The target is the ribosomal processing cysteine protease Prp from Heliobacteriaceae.

Target sequence: MVKVTVYVDERQRILGFQALGHAGAAPRGQDVVCAGVSALTLSAVNGLEHFLGAEATEVSAPKPGNLSCLLRDPLAPEAAQTAQIILETMVLGLQQIAEVYPPFLHVEKRRCVPC

Starting antibody Fv, numbered sequentially along each chain: VH: QVQLPESGPRLVKPSETLSLTCSVSGEPVDSPDSLWTWIRQHPGKGLEWIGNILLPVLKKYSPSLKTRLTISIDTSKNQFYLRLNSATAADTAVYYCARSPVVPLSPGYYAYVMDVWGQGTTVTVSS VL: DIVMTQSPLSLPVTPGEPASISCRSSQSLLNSDGYTYLDWYLQKPGQSPQLLIYLVSKRASGVPDRFSGSGSGTYFTLKISRVEAEDVGVYYCMQSVQAPLTFGQGTKVEIK

Structure prediction before any mutation:
């Protein structure tokens, strides 16, 4: 099962995300979900870097199938709005995959107050 | 069983950097389900939250220390660190590290409680 | 910052009798999720703090049922139904509804 955790603040704005289990050899059926998650998450990371610059995020991929991307604080208001659009678009796509393939993808928003 | 021994110099000179290590055993320090927290206790006083880290990049610092404070993780050694620049006598305290597990309550909502603490290490800032 | 105020600051007790500690917050600790983020910690003499109660009334693992928490909004109480000698130490309330996390000043519980 691929797991994506989306970290949100008290106003439900996205702080970042972590994707686990979306790489490596996968059984038939799950391989399509892994590819979809990889495409959505990497496109979001690349979009954030392209539009806001590499300094707007901190990205960690210590091994295949473990990707985290966190917004640096603070962002200017325009950059923050752009980041939310990119990340919310990613989440919409992930949620659609999870609806179609429930055994293979879990998407969770996690409120993190002390973060 | 999770254990969190603190280590570092017991004496730090004013203006120097206070540096402490929390060695984590029984759990990966890069677990997505645990915040790693620093707390201190001044002589004869109560507890003060310093800051915490979740994954290498999600950090929150006490506003009073934010300009001098760095908390970081080393996954290869399974440790997390406290660095406090420009130390003064006001930084003299017992320093604790603690684990705050992510406790699920309802969809999207979690509690963060400090359920495991280190034994504490005393740091004196004095010339 | 949310200021946490404990009363009393010193509480001499007789073993076998009940004890009660209050904690007030400068703002409501009720979050939009319906939970109230108030915790209690005990620091026994010479030891690190330990979690007793979280989310107002939930006992941490291994905590005896003589400890109970209650309250809402801005006023909270920790009760010990029958104090034992091992219950001595300093009790702290803490809020985790917003950063910075803040503690009360502590209530020192000691045997008369």
């Amino acid at each position: 099962m691929v797991k994506v955790t989306v970290y949100v603040d008290e106003r439900q704005r996205i702080l970042g995300f972590q994707a686990l289990g979306h790489a490596g050899a996968a059984p038939r059926g799950q391989d399509v979900v892994c590819a979809g998650v990889s495409a959505l998450t990497l496109s979001a990371v690349n979009g954030l870097e392209h539009f806001l610059g590499a300094e707007a995020t901190e990205v960690s991929a210590p091994k295949p199938g473990n990707l985290s991307c966190l917004l640096r604080d603070p962002l200017a208001p325009e950059a923050a709005q752009t980041a939310q659009i990119i990340l919310e678009t990613m989440v919409l796509g992930l949620q659609q995959i999870a609806e179609v393939y429930p055994p293979f993808l879990h998407v969770e928003k996690r409120r993190c107050v002390p973060c | 069983q999770v254990q969190l021994p603190e280590s570092g110099p017991r004496l730090v000179k004013p203006s120097e950097t206070l540096s402490l290590t929390c060695s984590v055993s029984g759990e990966p320090v890069d677990s997505p389900d645990s915040l790693w927290t620093w707390i201190r206790q001044h002589p004869g006083k109560g507890l003060e939250w310093i800051g915490n880290i979740l994954l290498p990049v999600l950090k929150k610092y006490s506003p009073s220390l934010k300009t001098r404070l760095t908390i970081s993780i080393d996954t290869s050694k399974n440790q997390f660190y406290l660095r406090l620049n420009s130390a003064t006598a006001a930084d003299t305290a017992v320093y604790y590290c603690a684990r705050s597990p992510v406790v699920p309550l309802s969809p999207g909502y979690y509690a963060y409680v400090m359920d495991v603490w280190g034994q504490g290490t005393t740091v004196t800032v004095s010339s | 910052d949310i200021v946490m105020t404990q009363s009393p600051l010193s509480l001499p007790v007789t073993p076998g009798e009940p004890a009660s500690i209050s904690c007030r917050s400068s703002q409501s600790l009720l979050n939009s999720d319906g939970y109230t983020y108030l915790d209690w910690y005990l620091q026994k003499p010479g030891q690190s703090p330990q979690l007793l109660i979280y989310l107002v009334s939930k006992r941490a693992s291994g905590v005896p049922d003589r400890f109970s928490g209650s309250g809402s909004g801005t006023y909270f109480t920790l009760k010990i139904s029958r104090v034992e000698a091992e219950d001595v130490g300093v009790y702290y309330c803490m809020q985790s509804v917003q950063a910075p996390l803040t503690f009360g000043q502590g209530t020192k519980v000691e045997i008369k």

All structures and binding outcomes here are computed predictions, and none has been measured.

Once methionine in place of heavy Tyr112 and threonine in place of light Asn31 are introduced, the antibody is predicted to become a weaker binder. Tyr112, in CDR-H3, hydrogen-bonds to the backbone of target Arg111 and rests against target Cys112 and Pro114, while Asn31, in CDR-L1, only grazes Arg111. Methionine has neither ring nor hydroxyl, which may matter, but the variant's placement is too uncertain to show new contacts.

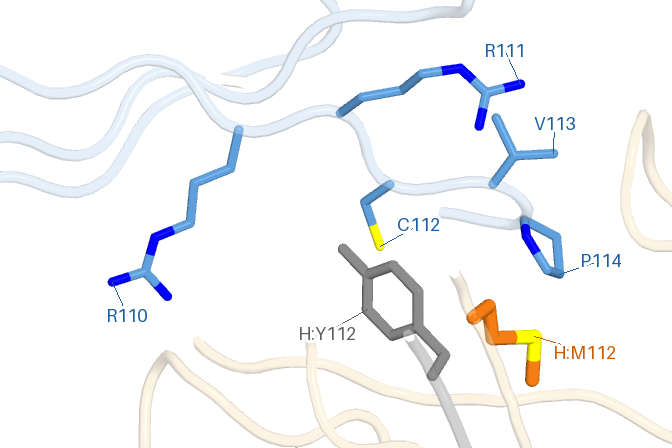
Methionine (orange) in place of heavy Tyr112 (gray), with target residues Arg110 to Pro114 (blue). Here and below, any dashes link polar atoms that lie close in one sampled model; the text goes by what most predictions agree on, which may be fewer bonds.

Binding after putting phenylalanine in place of heavy Asp33 and arginine in place of heavy Leu35 is predicted to be weaker. In CDR-H1, Asp33 forms a salt bridge with target Arg110, and Leu35 brushes target Pro114 and Cys115. No reliable pose emerges, but removing a negative charge and adding a positive one plausibly makes this loop less welcoming to Arg110.

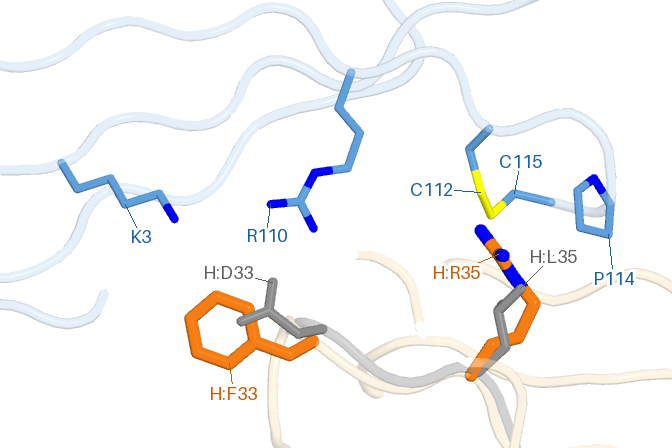
Phenylalanine in place of heavy Asp33 and arginine in place of heavy Leu35, laid onto the earlier pose near target Arg110, Pro114 and Cys115.

Phenylalanine in place of heavy Tyr110 registers as a predicted loss of affinity. This CDR-H3 tyrosine hydrogen-bonds to target Glu108 and lies against target Arg110. The variant's position is uncertain, but only a hydroxyl has been removed, suggesting that a polar group facing Glu108 is useful.

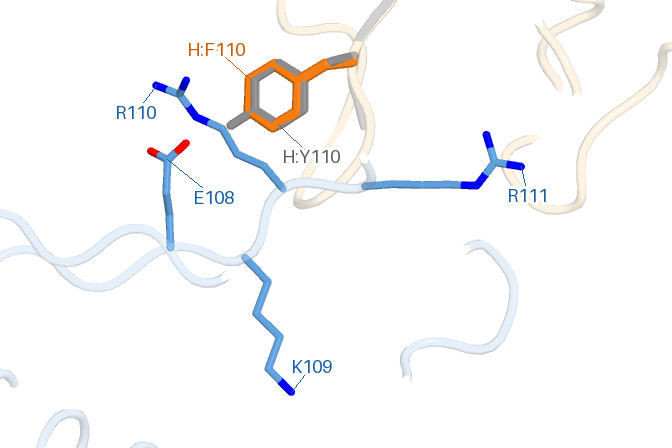
Phenylalanine in place of heavy Tyr110, beside target Glu108 and Arg110.

With phenylalanine in place of heavy Leu58 and methionine in place of heavy Tyr112, the antibody is modelled as a weaker binder. Leu58, in CDR-H2, fits against a largely nonpolar patch of target Tyr7, Leu70 and Cys115. A rigid ring may fit there less well, but the pose is unresolved, and the methionine has already appeared in another weaker variant.

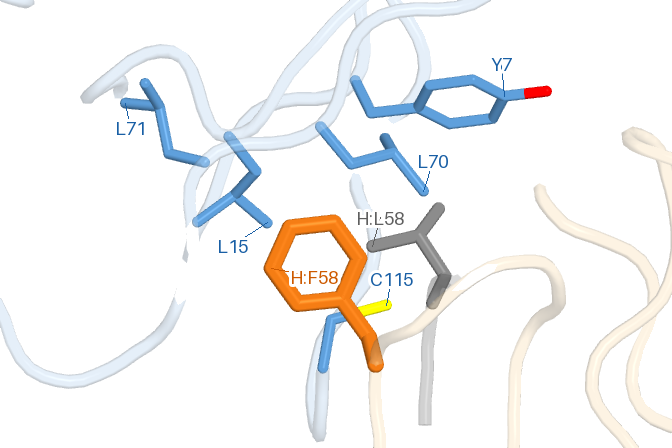
Phenylalanine in place of heavy Leu58, near target Tyr7, Leu70 and Cys115.

Binding with tryptophan in place of heavy Asp33, phenylalanine in place of heavy Leu35 and threonine in place of heavy Tyr110 is expected to be weaker. Tryptophan cannot make the salt bridge to target Arg110, and threonine's hydroxyl probably falls short of target Glu108. Without a trustworthy pose, these effects cannot be separated from the added bulk at heavy 35.

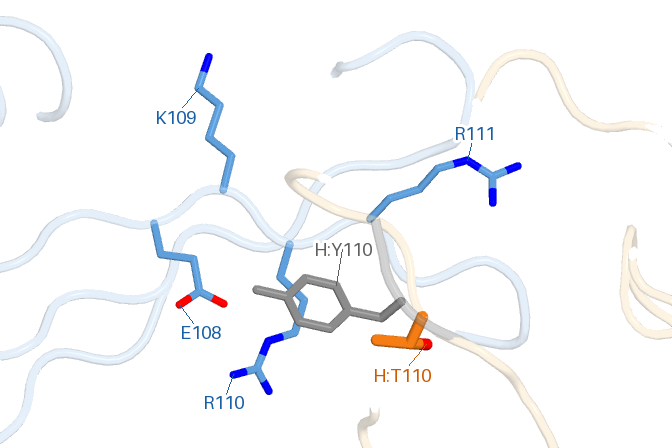
Threonine in place of heavy Tyr110, laid onto the earlier pose near target Glu108 and Arg110.

Glutamate in place of heavy Val57 registers as making little difference to predicted affinity. This CDR-H2 valine touches target Glu58 and Leu70. A negative charge might seem unwelcome there, and with no dependable pose the contacts cannot explain why it is tolerated. The starting sequence remains the best design so far.

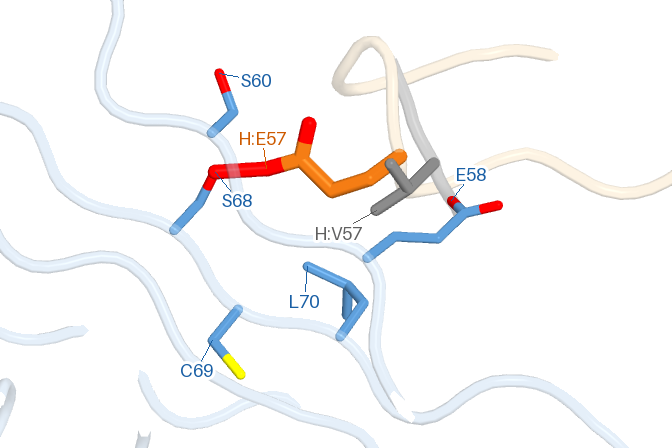
Glutamate in place of heavy Val57, near target Glu58 and Leu70.

Once phenylalanine in place of heavy Leu55 is introduced, the antibody becomes a tighter binder in the prediction. The leucine lies against target Tyr7 and Gln18, whereas the phenylalanine meets target Pro62 and makes a backbone hydrogen bond with Gln18. Heavy Pro56 gains contact with target Ser68 as heavy Val57 leaves target Leu70, so the larger ring seems to reseat CDR-H2. This variant becomes the best design so far.

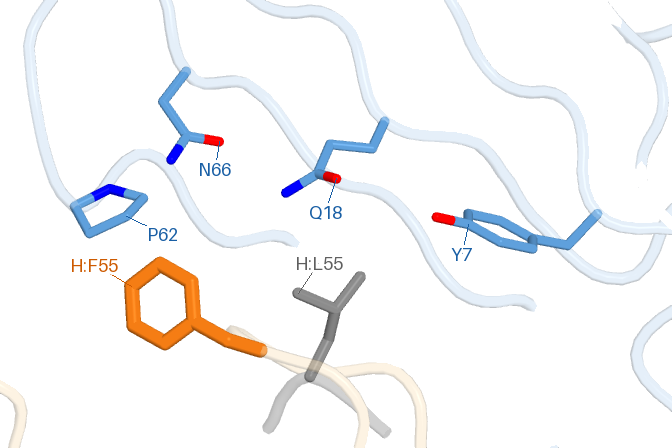
Phenylalanine in place of heavy Leu55, among target Tyr7, Gln18 and Pro62.

Binding after adding asparagine in place of heavy Gly108 and glutamine in place of heavy Tyr109 is predicted to be stronger. Both old CDR-H3 residues engage target Arg111, the glycine by a backbone hydrogen bond and the tyrosine by packing. The asparagine merely grazes target Lys109, and the glutamine has no lasting partner.

The gain may arise elsewhere. Heavy Leu35, Trp49 and Tyr110 now pack against target Cys112, Pro114 and Glu108 respectively, although heavy Tyr112 leaves Pro114. Both replacements are carried forward, and neither can be credited alone.

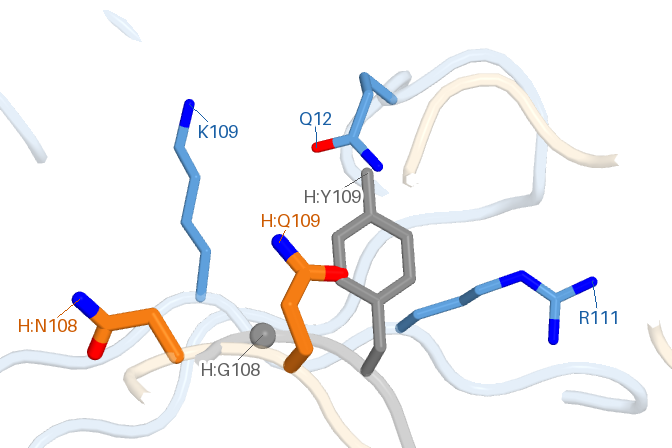
Asparagine in place of heavy Gly108 and glutamine in place of heavy Tyr109, near target Lys109 and Arg111.

Tyrosine in place of heavy Gln109, methionine in place of heavy Ala111 and aspartate in place of light Asn31 together register as a predicted loss of affinity. The restored tyrosine lies against target Arg111, the aspartate turns a glancing contact with that arginine into a salt bridge, and heavy 111 has no steady partner before or after. However, light Tyr37 loses Arg111, heavy Tyr110 stops packing on target Glu108, and heavy Tyr112 shifts from target Arg110 toward Arg111 and Pro114. The rearrangement may cost more than the new contacts supply.

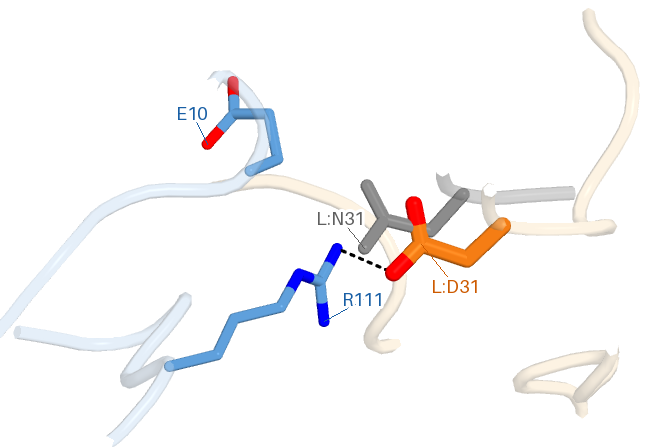
Aspartate in place of light Asn31, beside target Glu10 and Arg111.

With threonine in place of heavy Ser106, tyrosine in place of heavy Gln109 and aspartate in place of light Asn31, the antibody is predicted to become a weaker binder. The salt bridge to target Arg111 forms again, but neither heavy replacement holds on to the target. Backbone hydrogen bonds from heavy Phe55 to target Gln18 and from light Ser96 to Arg111 disappear, as does the packing of heavy Tyr112 on target Arg110. A well-matched charge pair does not guarantee a better interface.

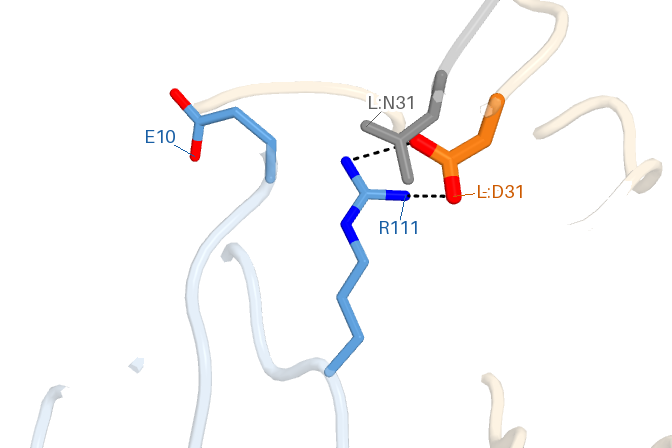
Aspartate in place of light Asn31 in this variant, with target Glu10 and Arg111.

Binding with asparagine in place of heavy Leu54, tryptophan in place of heavy Phe55 and phenylalanine in place of heavy Tyr112 is computed to be much weaker. Leu54 gives target Tyr7 a nonpolar partner, Phe55 sits against target Pro62, and Tyr112 now hydrogen-bonds to target Arg110. The variant makes the first polar, enlarges the second and strips the hydroxyl from the third. Any of these could contribute, and no reliable pose distinguishes them.

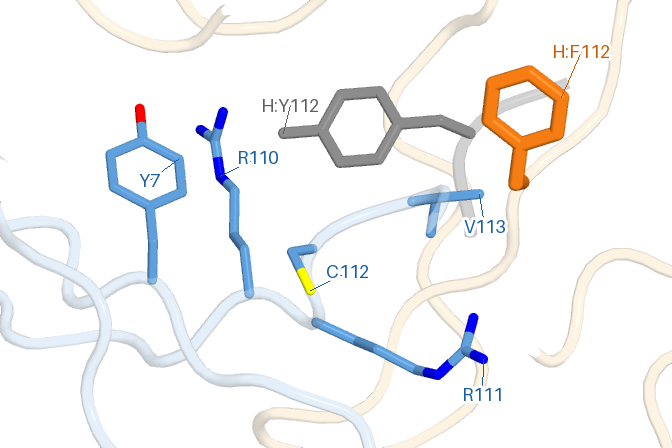
Phenylalanine in place of heavy Tyr112, near target Arg110, Arg111 and Cys112.

Tryptophan in place of heavy Leu58, together with arginine in place of light Gln98, registers as a large predicted loss of affinity. The tryptophan keeps target Leu70 and reaches Leu15 and Cys115, but gives up Tyr7. Heavy Phe55 loses its bond to target Gln18, and heavy Lys59 its salt bridge with target Glu58, suggesting that the bulky ring displaces CDR-H2. The new CDR-L3 arginine, like the glutamine, only skims the target, though it brings positive charge near target Arg111.

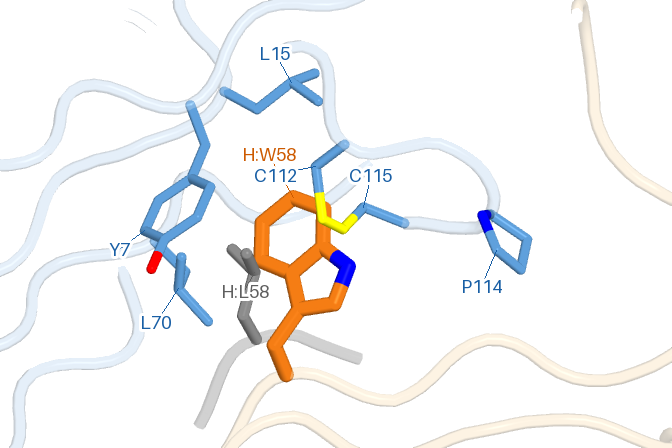
Tryptophan in place of heavy Leu58, among target Tyr7, Leu15, Leu70 and Cys115.

Once alanine in place of heavy Pro101, tyrosine in place of heavy Gln109 and aspartate in place of light Asn31 are introduced, the antibody is predicted to become a much tighter binder. The tyrosine now hydrogen-bonds to target Gln12 and lies against target Lys109 and Arg111, while the aspartate forms its salt bridge. Heavy Asn108 pairs its backbone with that of Lys109, and heavy Val57 regains target Leu70, although heavy Phe55 loses its bond to target Gln18.

Heavy 101 has no steady target contact as either residue. Since the other two replacements also appear in two weaker variants, removing proline's backbone constraint may let CDR-H3 settle where they become useful, though alanine is never tested alone. All three are carried forward.

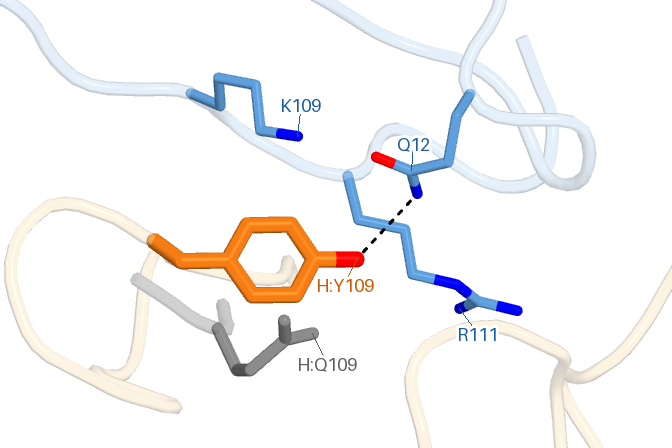
Tyrosine in place of heavy Gln109, with target Gln12, Lys109 and Arg111.

Binding after putting leucine in place of heavy Asn108 and histidine in place of heavy Tyr110 is predicted to be about the same. Both positions keep their backbone hydrogen bonds to the target strand, at Lys109 for heavy 108 and at Lys109 and Arg111 for heavy 110. Leucine gives up packing on target Glu108, while histidine adds a hydrogen bond to it. Backbone pairing can survive a change of side chain, which may explain the tolerance. The best design so far is unchanged.

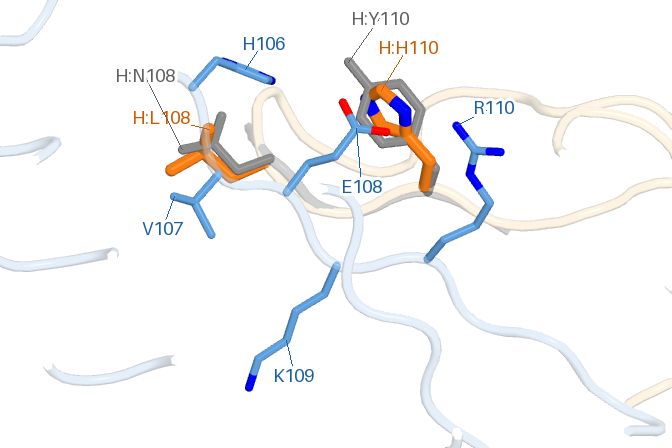
Leucine in place of heavy Asn108 and histidine in place of heavy Tyr110, along target His106 to Arg110.

Phenylalanine in place of heavy Asn52 registers as a large predicted loss of affinity. This CDR-H2 asparagine touches target Pro114 and hydrogen-bonds to its backbone. Phenylalanine cannot make that bond and lies against target Cys112 and Val113 instead, while heavy Tyr112 loses its contact with Cys112. The site appears to need a small polar side chain.

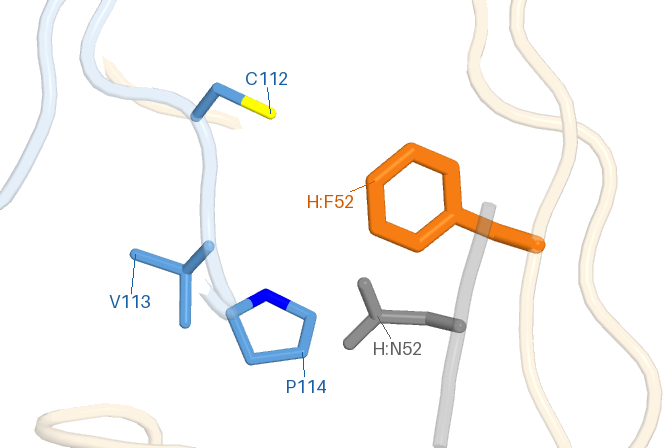
Phenylalanine in place of heavy Asn52, beside target Cys112, Val113 and Pro114.

The best design overall carries heavy Phe55, Ala101 and Asn108 and light Asp31, with heavy Tyr109 restored. It has a confidently modelled interface and is predicted to bind much more tightly than the starting antibody.

Final sequence: VH: QVQLPESGPRLVKPSETLSLTCSVSGEPVDSPDSLWTWIRQHPGKGLEWIGNILFPVLKKYSPSLKTRLTISIDTSKNQFYLRLNSATAADTAVYYCARSAVVPLSPNYYAYVMDVWGQGTTVTVSS VL: DIVMTQSPLSLPVTPGEPASISCRSSQSLLDSDGYTYLDWYLQKPGQSPQLLIYLVSKRASGVPDRFSGSGSGTYFTLKISRVEAEDVGVYYCMQSVQAPLTFGQGTKVEIK

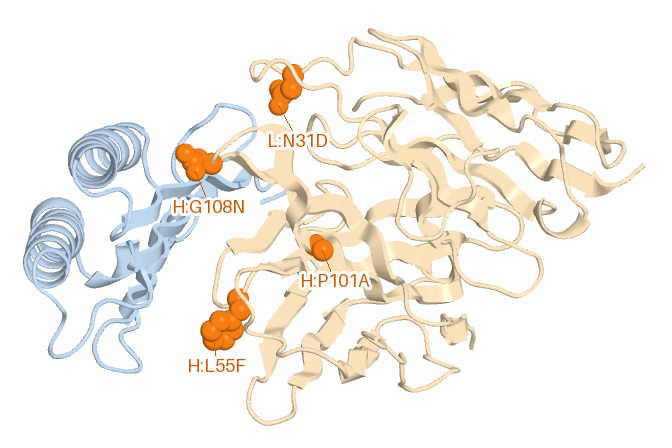
The final complex, with the target pale blue, the antibody pale orange and side chains that differ from the start as orange spheres.

The predictions favor a binder that grips the target's C-terminal stretch, Glu108 to Cys115. Heavy 108 and 110 pair with its backbone, with a polar ring, tyrosine or histidine, at 110. Acidic side chains meet its arginines, heavy Asp33 at target Arg110 and light Asp31 and Asp33 at target Arg111. Tyrosines at heavy 109 and 112 combine packing with hydrogen bonding, the former paying off, along with light Asp31, only in the variant with alanine at heavy 101. Small, polar heavy Asn52 holds target Pro114, backed by heavy Trp49.

On the neighboring surface of target Tyr7, Leu15 and Leu70, the predictions favor leucines at heavy 54 and 58, with phenylalanine nearby at heavy 55. They disfavor phenylalanine at heavy 52 or 110 and, with less certainty because other replacements came along, rings at heavy 58 or the loss of heavy Asp33 or Tyr112. A new contact seems worth having only when the surrounding loops can still sit well against the target.